Minibinder variants against an AMP-binding enzyme from Nocardia cyriacigeorgica

The binder covers a largely hydrophobic surface of this Nocardia cyriacigeorgica AMP-binding enzyme, where valine-rich strands meet a helical stretch and charged loops line the rim. It is an 89-residue minibinder that makes contact mainly through its second and third helices.

Target sequence: MAAGGLNRDDSVVATAVVGVPDELFGEEVKAFVQLAPGVAQSRETAQRILDNARHQLARFKLPRYVEFVADFPRTPSERVSKPALKARAAEQPGTTYDLRPPRD

Starting binder sequence: SMSEKELKKKIIDNLEEIQKTIKDYEKKNGVKVGLYFFFDEDDLLLSFIHFLLMFGSKKKKLSPKVVAEIEKLAKEIADALEELEKLNQ

Predicted complex (target, then binder):
Amino acid sequence: MAAGGLNRDDSVVATAVVGVPDELFGEEVKAFVQLAPGVAQSRETAQRILDNARHQLARFKLPRYVEFVADFPRTPSERVSKPALKARAAEQPGTTYDLRPPRD
Amino acid sequence: SMSEKELKKKIIDNLEEIQKTIKDYEKKNGVKVGLYFFFDEDDLLLSFIHFLLMFGSKKKKLSPKVVAEIEKLAKEIADALEELEKLNQ
């Protein structure tokens, strides 16, 4: 039974995505993910989150990089600040998982 | 065929309809799904990828009927994004 998978998969609180520079061809996609307390911040969790999205629409480039965050930077209107996330991505202050490492 | 402005409007309208569909479901059923995403015109592809991550993580909390409605709207967005890519080649 997939009961354990249900608990883990339902633990995403929020996400945000930004483009990040790639040395080869310009941009890759980085996802920032806020998990519920007690959920493991691991490569397996990041991969499961991407796997949940992969089958919906396989026509797009899914995030390559995942970083877990405790909270998101906000604008005065309480929206997530994409400029602040892009700056954080450039500095890479947390652990970032590369879910599609280069093959060639 | 649709112009770039018409394609962008279609994508935005469908993202807004998805947000409304989720809010209506939450209100009708007295639940919180937690499927939040935001978008803007300058980042429509990234906005859609953001939606896909949240939808993949949260769709089990929605009824099969609402999931199907959202999937139809999302397919239209995907088609429009592909057409936009062709126009920009």

All structures and outcomes here are model predictions, untested by experiment. Each variant is made from the parent, meaning the best design so far, and its mutations carry forward only if it becomes the new parent. Mutated residues always belong to the binder.

1. Ile49Met changes a helix 2 residue resting on target Val29 and Pro63, and Leu81Tyr a helix 3 residue against target Phe60. Predicted affinity falls. Tyr81 keeps its partner, while Met49 trades target Pro63 for Lys61. A poorer hydrophobic fit is plausible at either site.

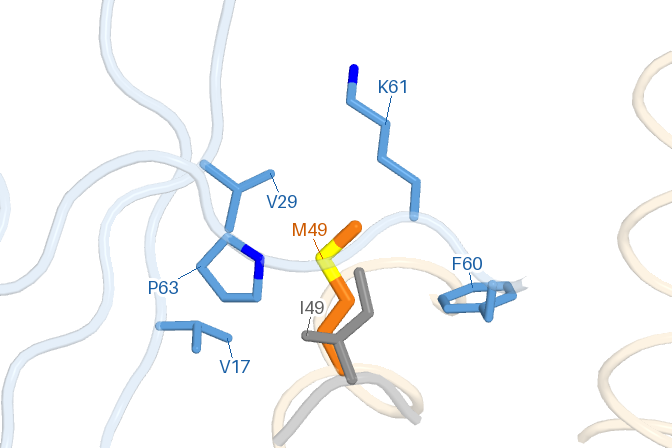
Ile49Met near target Val29, Lys61 and Pro63, with the old side chain gray, the new one orange and target residues blue. These views use one predicted model apiece and draw its polar contacts as dashes; the text follows the consensus of the predictions, so the two can differ.

2. Glu71Gln neutralizes a helix 3 side chain that only grazes target Gln56. Computed binding is essentially unchanged. Gln71 forms a hydrogen bond to that glutamine, perhaps worth little more than the bonds to water it replaces.

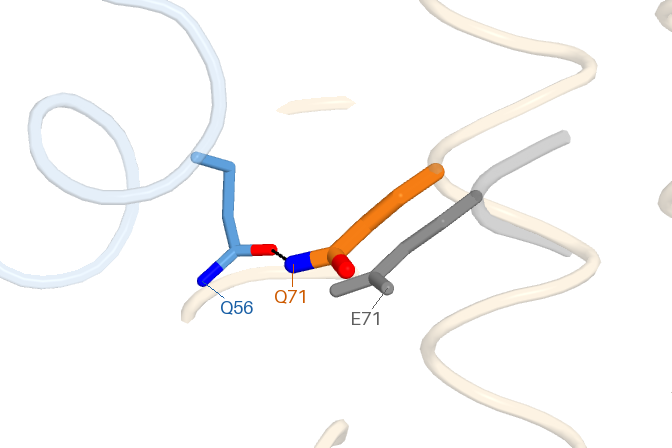
Glu71Gln beside target Gln56.

3. His50Met replaces a helix 2 histidine that lies on target Thr15 and Val17 and hydrogen-bonds to the threonine's side chain and backbone. The variant is predicted to bind more weakly. Met50 covers target Thr15, Ala16 and Val17 but hydrogen-bonds only through its own backbone, suggesting that this strand prefers a polar partner.

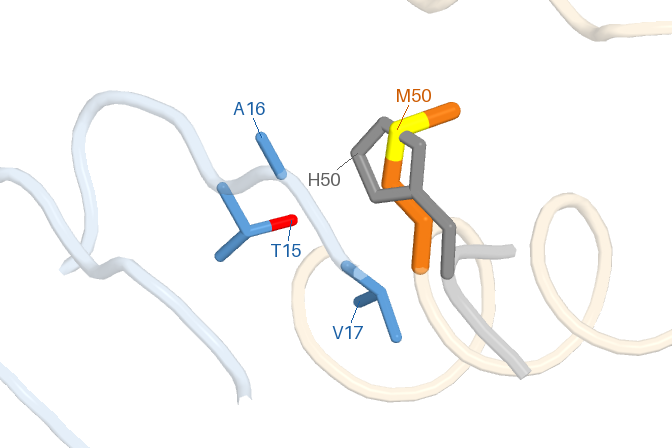
His50Met against target Thr15, Ala16 and Val17.

4. Asp43Phe alters a loop residue with no stable target contact, and Leu46Asp a helix 2 residue covering target Val17, Val18 and Val29. Computed binding goes down. Asp46 loses target Val29 and forms a salt bridge with target Lys82, which Phe43 just brushes. Placing a charge against valines may cost more than the bridge returns.

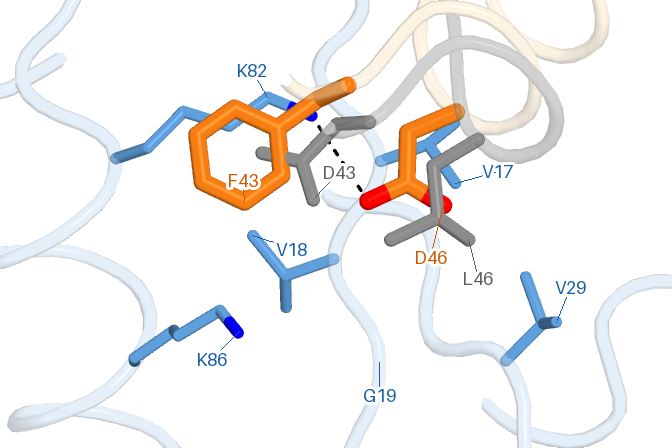
Leu46Asp and Asp43Phe near target Val17, Val18, Val29 and Lys82.

5. Leu53Ala shortens a helix 2 side chain that sits against target Pro63. Predicted affinity falls sharply. The binder can no longer be placed reliably, so its new contacts are unknown, but the leucine's nonpolar bulk probably helps seat the helix.

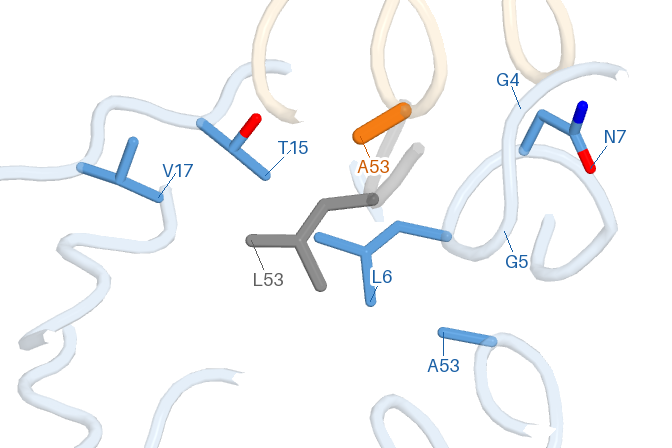
Leu53Ala with target Thr15, Val17 and Ala53.

6. His50Tyr replaces the histidine bonded to target Thr15, while Glu82Tyr removes a helix 3 salt bridge to target Arg59. The variant is predicted to bind far more weakly. No dependable arrangement of the complex emerges; crowding at the strand, the lost charge pair or both could be responsible.

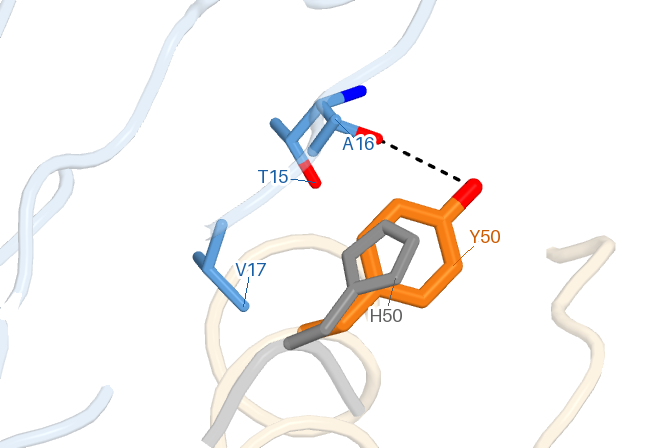
His50Tyr with target Thr15, Ala16 and Val17.

7. Glu16Lys reverses a helix 1 charge with no lasting target contact, and Ala78Leu enlarges a helix 3 residue touching target Phe60. Predicted affinity holds level. Lys16 finds no partner and Leu78 stays on the ring, while binder Phe48 leaves it and binder Asp79 loses its bridge to target Arg59. The added bulk may simply displace other contacts.

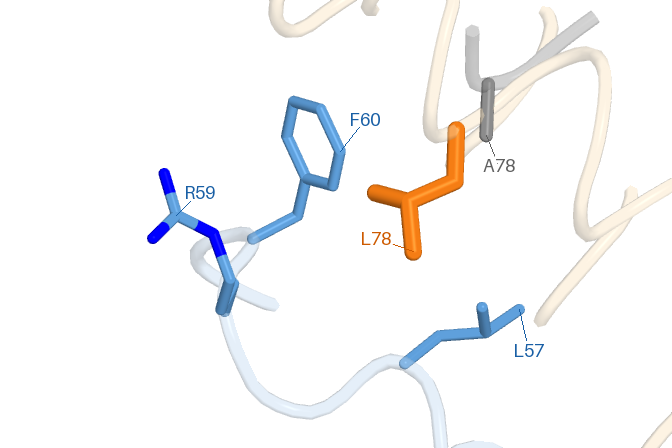
Ala78Leu near target Leu57, Arg59 and Phe60.

8. Phe38Glu puts an acid in place of a loop aromatic lying against target Arg79. Computed binding goes up, and this variant becomes the parent. Glu38 still lies along the arginine and now forms a salt bridge with it, so charge complementarity at the rim is the likely gain.

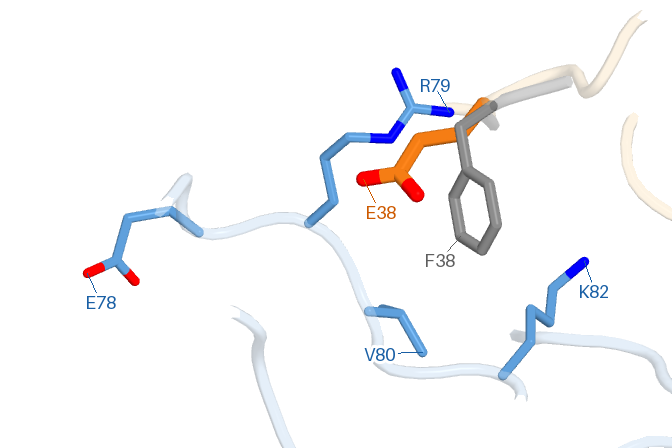
Phe38Glu beside target Glu78, Arg79, Val80 and Lys82.

9. Leu52Val trims a helix 2 residue on target Gln56 and Leu57, and Ala78Leu again adds bulk at target Phe60. Computed binding stays about the same. Val52 adds target Ala53 and Leu78 adds target Arg59, but binder Lys61 no longer rests on target Asp10. Gains and losses may cancel.

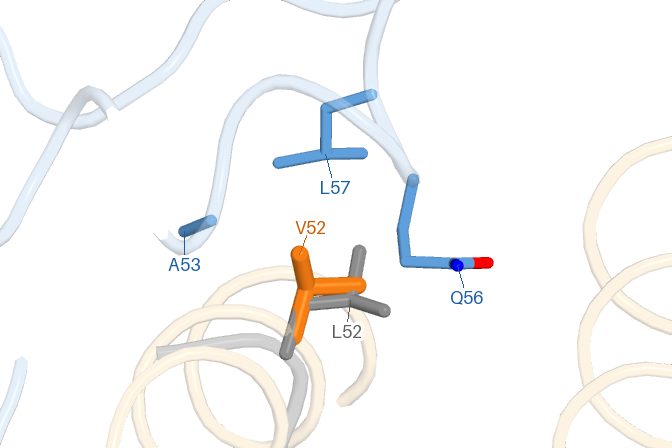
Leu52Val against target Ala53, Gln56 and Leu57.

10. In helix 2, Met54Ser shortens a residue covering target Ala14 and Thr15, and Lys58Leu replaces one bonded to target Asp10 and the Val12 backbone. Predicted affinity falls steeply. Ser54 hydrogen-bonds to target Thr15, while Leu58 merely skims target Asp9. One new bond apparently cannot replace both the methionine's packing and the lysine's polar links.

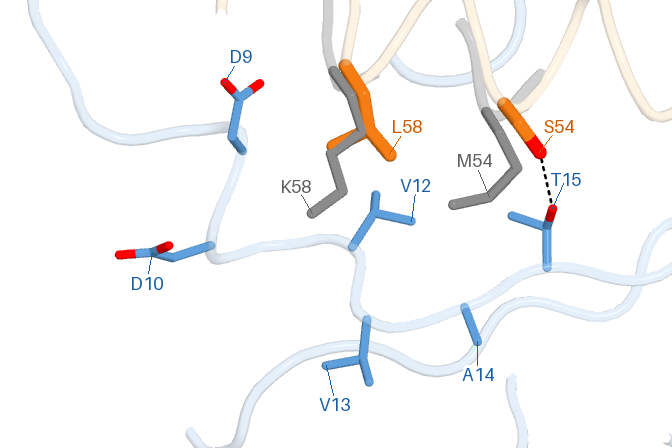
Met54Ser and Lys58Leu along target Asp9, Asp10, Val12, Ala14 and Thr15.

11. His50Leu replaces the hydrogen-bonding partner of target Thr15, and Asp79Gln neutralizes a helix 3 acid paired with target Arg59. The variant is predicted to bind more weakly. Leu50 touches only the threonine, and Gln79 has no persistent contact. Either loss of polar bonding could explain the decline.

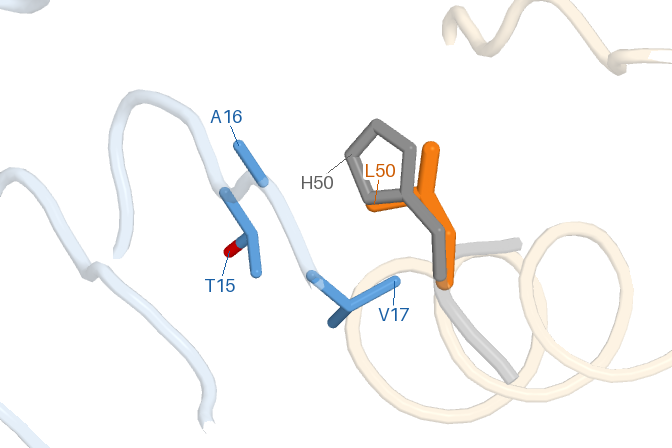
His50Leu beside target Thr15, Ala16 and Val17.

12. His50Glu and Met54Lys introduce charges where the histidine bonds to target Thr15 and the methionine covers target Ala14 and Thr15. Computed binding goes down. Glu50 bonds to the target's Val17 backbone and pairs with its Lys82, but Lys54 scarcely reaches the threonine. The lost methionine packing may be the cost, although the two mutations are not separated here.

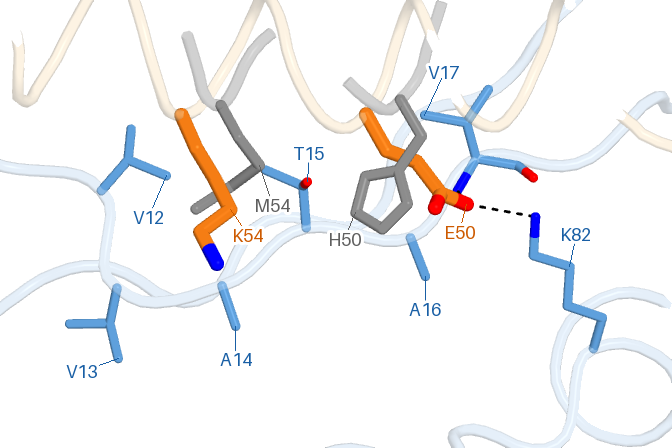
His50Glu and Met54Lys near target Ala14, Thr15, Val17 and Lys82.

13. His50Phe swaps the histidine on target Thr15, Ala16 and Val17 for a nonpolar ring, and Glu82Arg reverses the charge paired with target Arg59. Predicted affinity falls by a wide margin. The binder's position becomes uncertain. Lost hydrogen bonds and repulsion between arginines are both reasonable suspects.

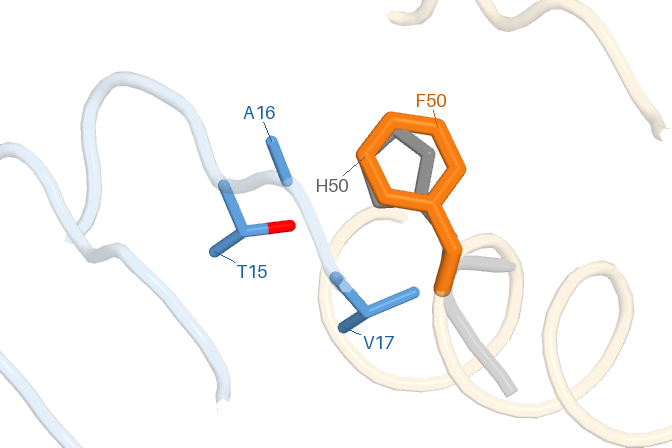
His50Phe with target Thr15, Ala16 and Val17.

14. Leu52Phe enlarges the residue on target Gln56 and Leu57, and Ser57Arg lengthens a helix 2 residue touching target Val12. Computed binding goes down sharply. Phe52 keeps both partners, while Arg57 hydrogen-bonds to the target's Ser11 and Asp9 backbone and reaches its Asn52. These contacts do not explain the loss.

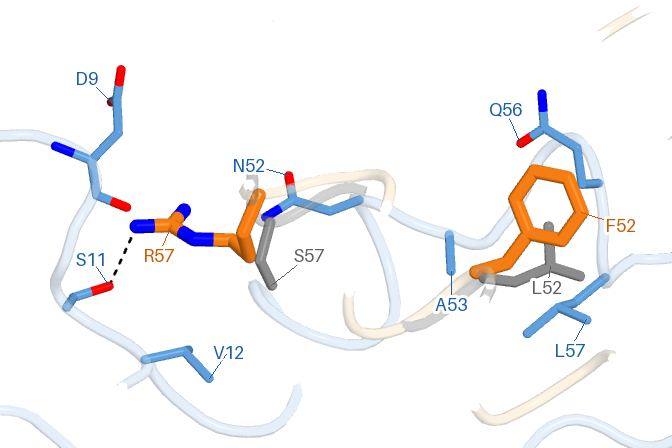
Ser57Arg and Leu52Phe among target Asp9, Ser11, Val12, Asn52, Gln56 and Leu57.

15. Phe39Ile changes a loop residue whose backbone bonds to target Arg79, and Phe48Ser removes a helix 2 ring lying on target Phe60. The variant is predicted to bind more tightly and becomes the parent. Ile39 has no stable contact in this model, and Ser48 only grazes target Leu57. The contacts offer no clear reason for the gain, and neither mutation can be credited alone.

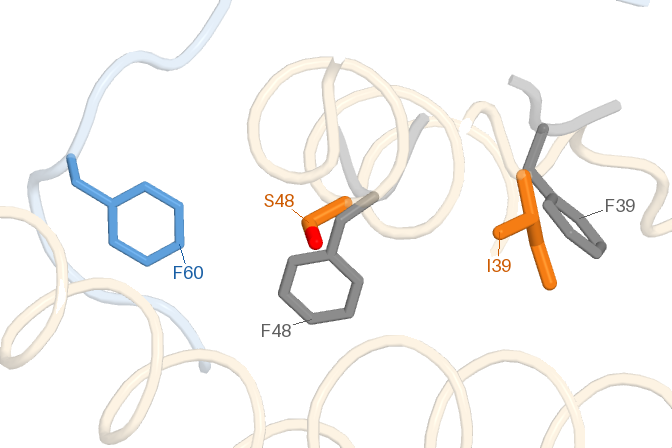
Phe48Ser and Phe39Ile, shown with target Phe60.

16. Lys60Ser shortens a helix 2 lysine that forms a salt bridge with target Asp9. Predicted affinity is about the same. Ser60 hydrogen-bonds to that aspartate instead, so one polar contact at the rim seems to substitute for another.

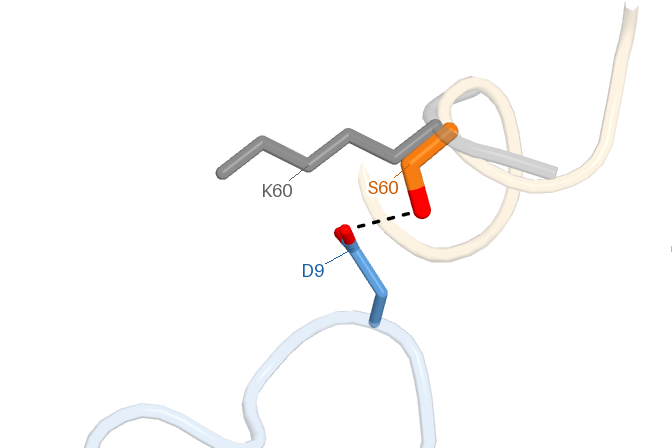
Lys60Ser beside target Asp9.

17. His50Glu replaces the histidine bonded to target Thr15, and Leu52Ala shrinks a residue resting on target Leu57. Predicted affinity rises, making this the new parent. Glu50 again bonds to the target's Val17 backbone and Lys82, while Ala52 fits against target Leu57 and Phe60. Unlike variant 12, this one retains binder Met54, which may let the glutamate's bonds pay off, though the alanine could also contribute.

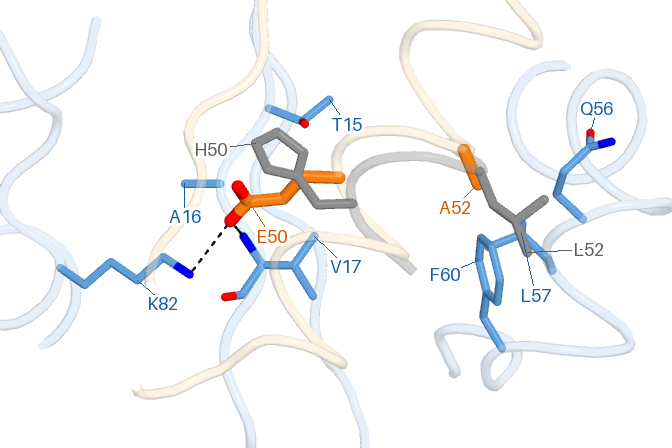
His50Glu and Leu52Ala near target Thr15, Val17, Leu57, Phe60 and Lys82.

18. Ala52Leu restores bulk beside target Leu57 and Phe60, and Leu53Thr replaces a leucine now lying on target Thr15. The variant is predicted to bind more weakly. Leu52 adds target Gln56, Thr53 makes only glancing contacts, and binder Glu50 loses its bond to the target backbone. Together with variant 5, this suggests a need for nonpolar bulk at binder position 53, though Leu52 may share the blame.

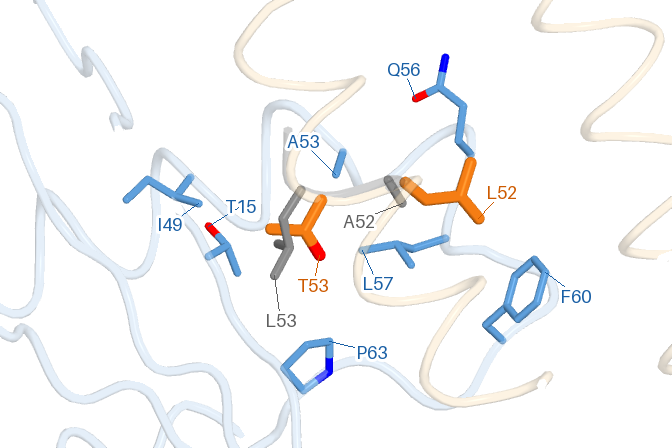
Ala52Leu and Leu53Thr among target Thr15, Ile49, Ala53, Gln56, Leu57 and Phe60.

19. Ser48Phe returns a ring to a position touching target Phe60, and Lys60Glu reverses a charge with no steady partner in this parent. Computed binding hardly moves, and the parent stays. Phe48 contacts target Leu57 and Phe60, and Glu60 bonds to the backbone of target Arg8. These additions either matter little or offset each other.

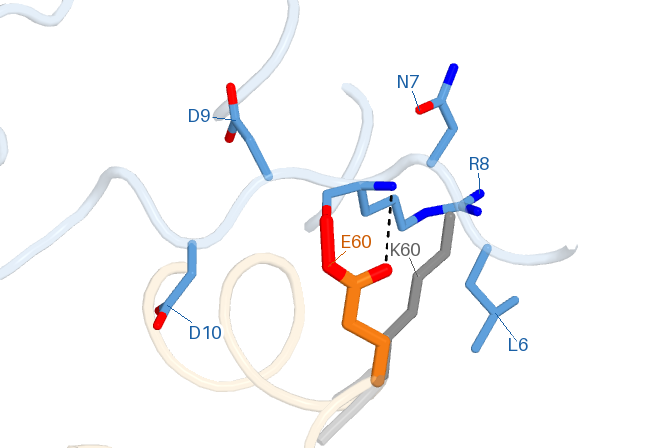
Lys60Glu near target Asn7, Arg8, Asp9 and Asp10.

The best design overall is variant 17, which carries Phe38Glu, Phe39Ile, Phe48Ser, His50Glu and Leu52Ala. It is predicted to bind far more tightly than the start, and its interface is modelled with confidence.

Final binder sequence: SMSEKELKKKIIDNLEEIQKTIKDYEKKNGVKVGLYFEIDEDDLLLSSIEFALMFGSKKKKLSPKVVAEIEKLAKEIADALEELEKLNQ

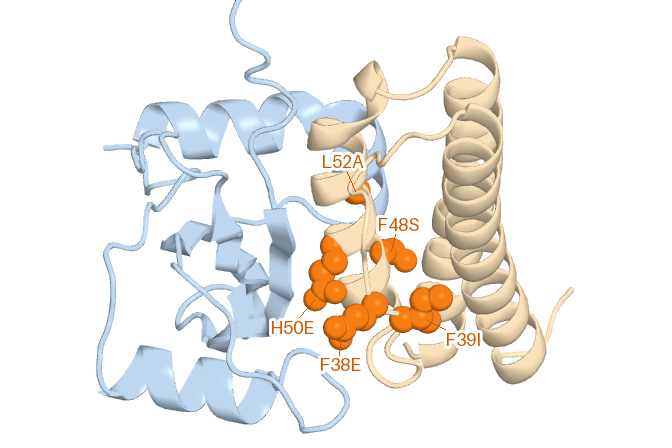
The whole final complex, with the target pale blue, the binder pale orange and side chains that differ from the start as orange spheres.

Against this target, the predictions favor a nonpolar face on binder helix 2, with Leu46, Ile49, Leu53 and Met54 covering the target strands and nearby helix. The evidence is most direct for Leu53, as the others change only in pairs. Within that face, binder position 50 appears to need a side chain that hydrogen-bonds to the target backbone. The best combination has glutamate there, also reaching target Lys82, with alanine at binder position 52.

Around the rim, the predictions favor complementary charges: binder Glu38 for target Arg79, binder Lys58 for target Asp10, and binder Asp79 and Glu82 for target Arg59. Only the first of these is tested alone. The mutations tried at binder positions 60, 71 and 78 bring no clear benefit, and position 48 does not seem to require a ring.

The models argue against shrinking binder Leu53, making the nonpolar face polar or charged, and placing a hydrophobic or bulky aromatic residue at position 50. Enlarging binder positions 52 and 57 together is also disfavored, a reminder that extra contacts alone do not raise predicted affinity.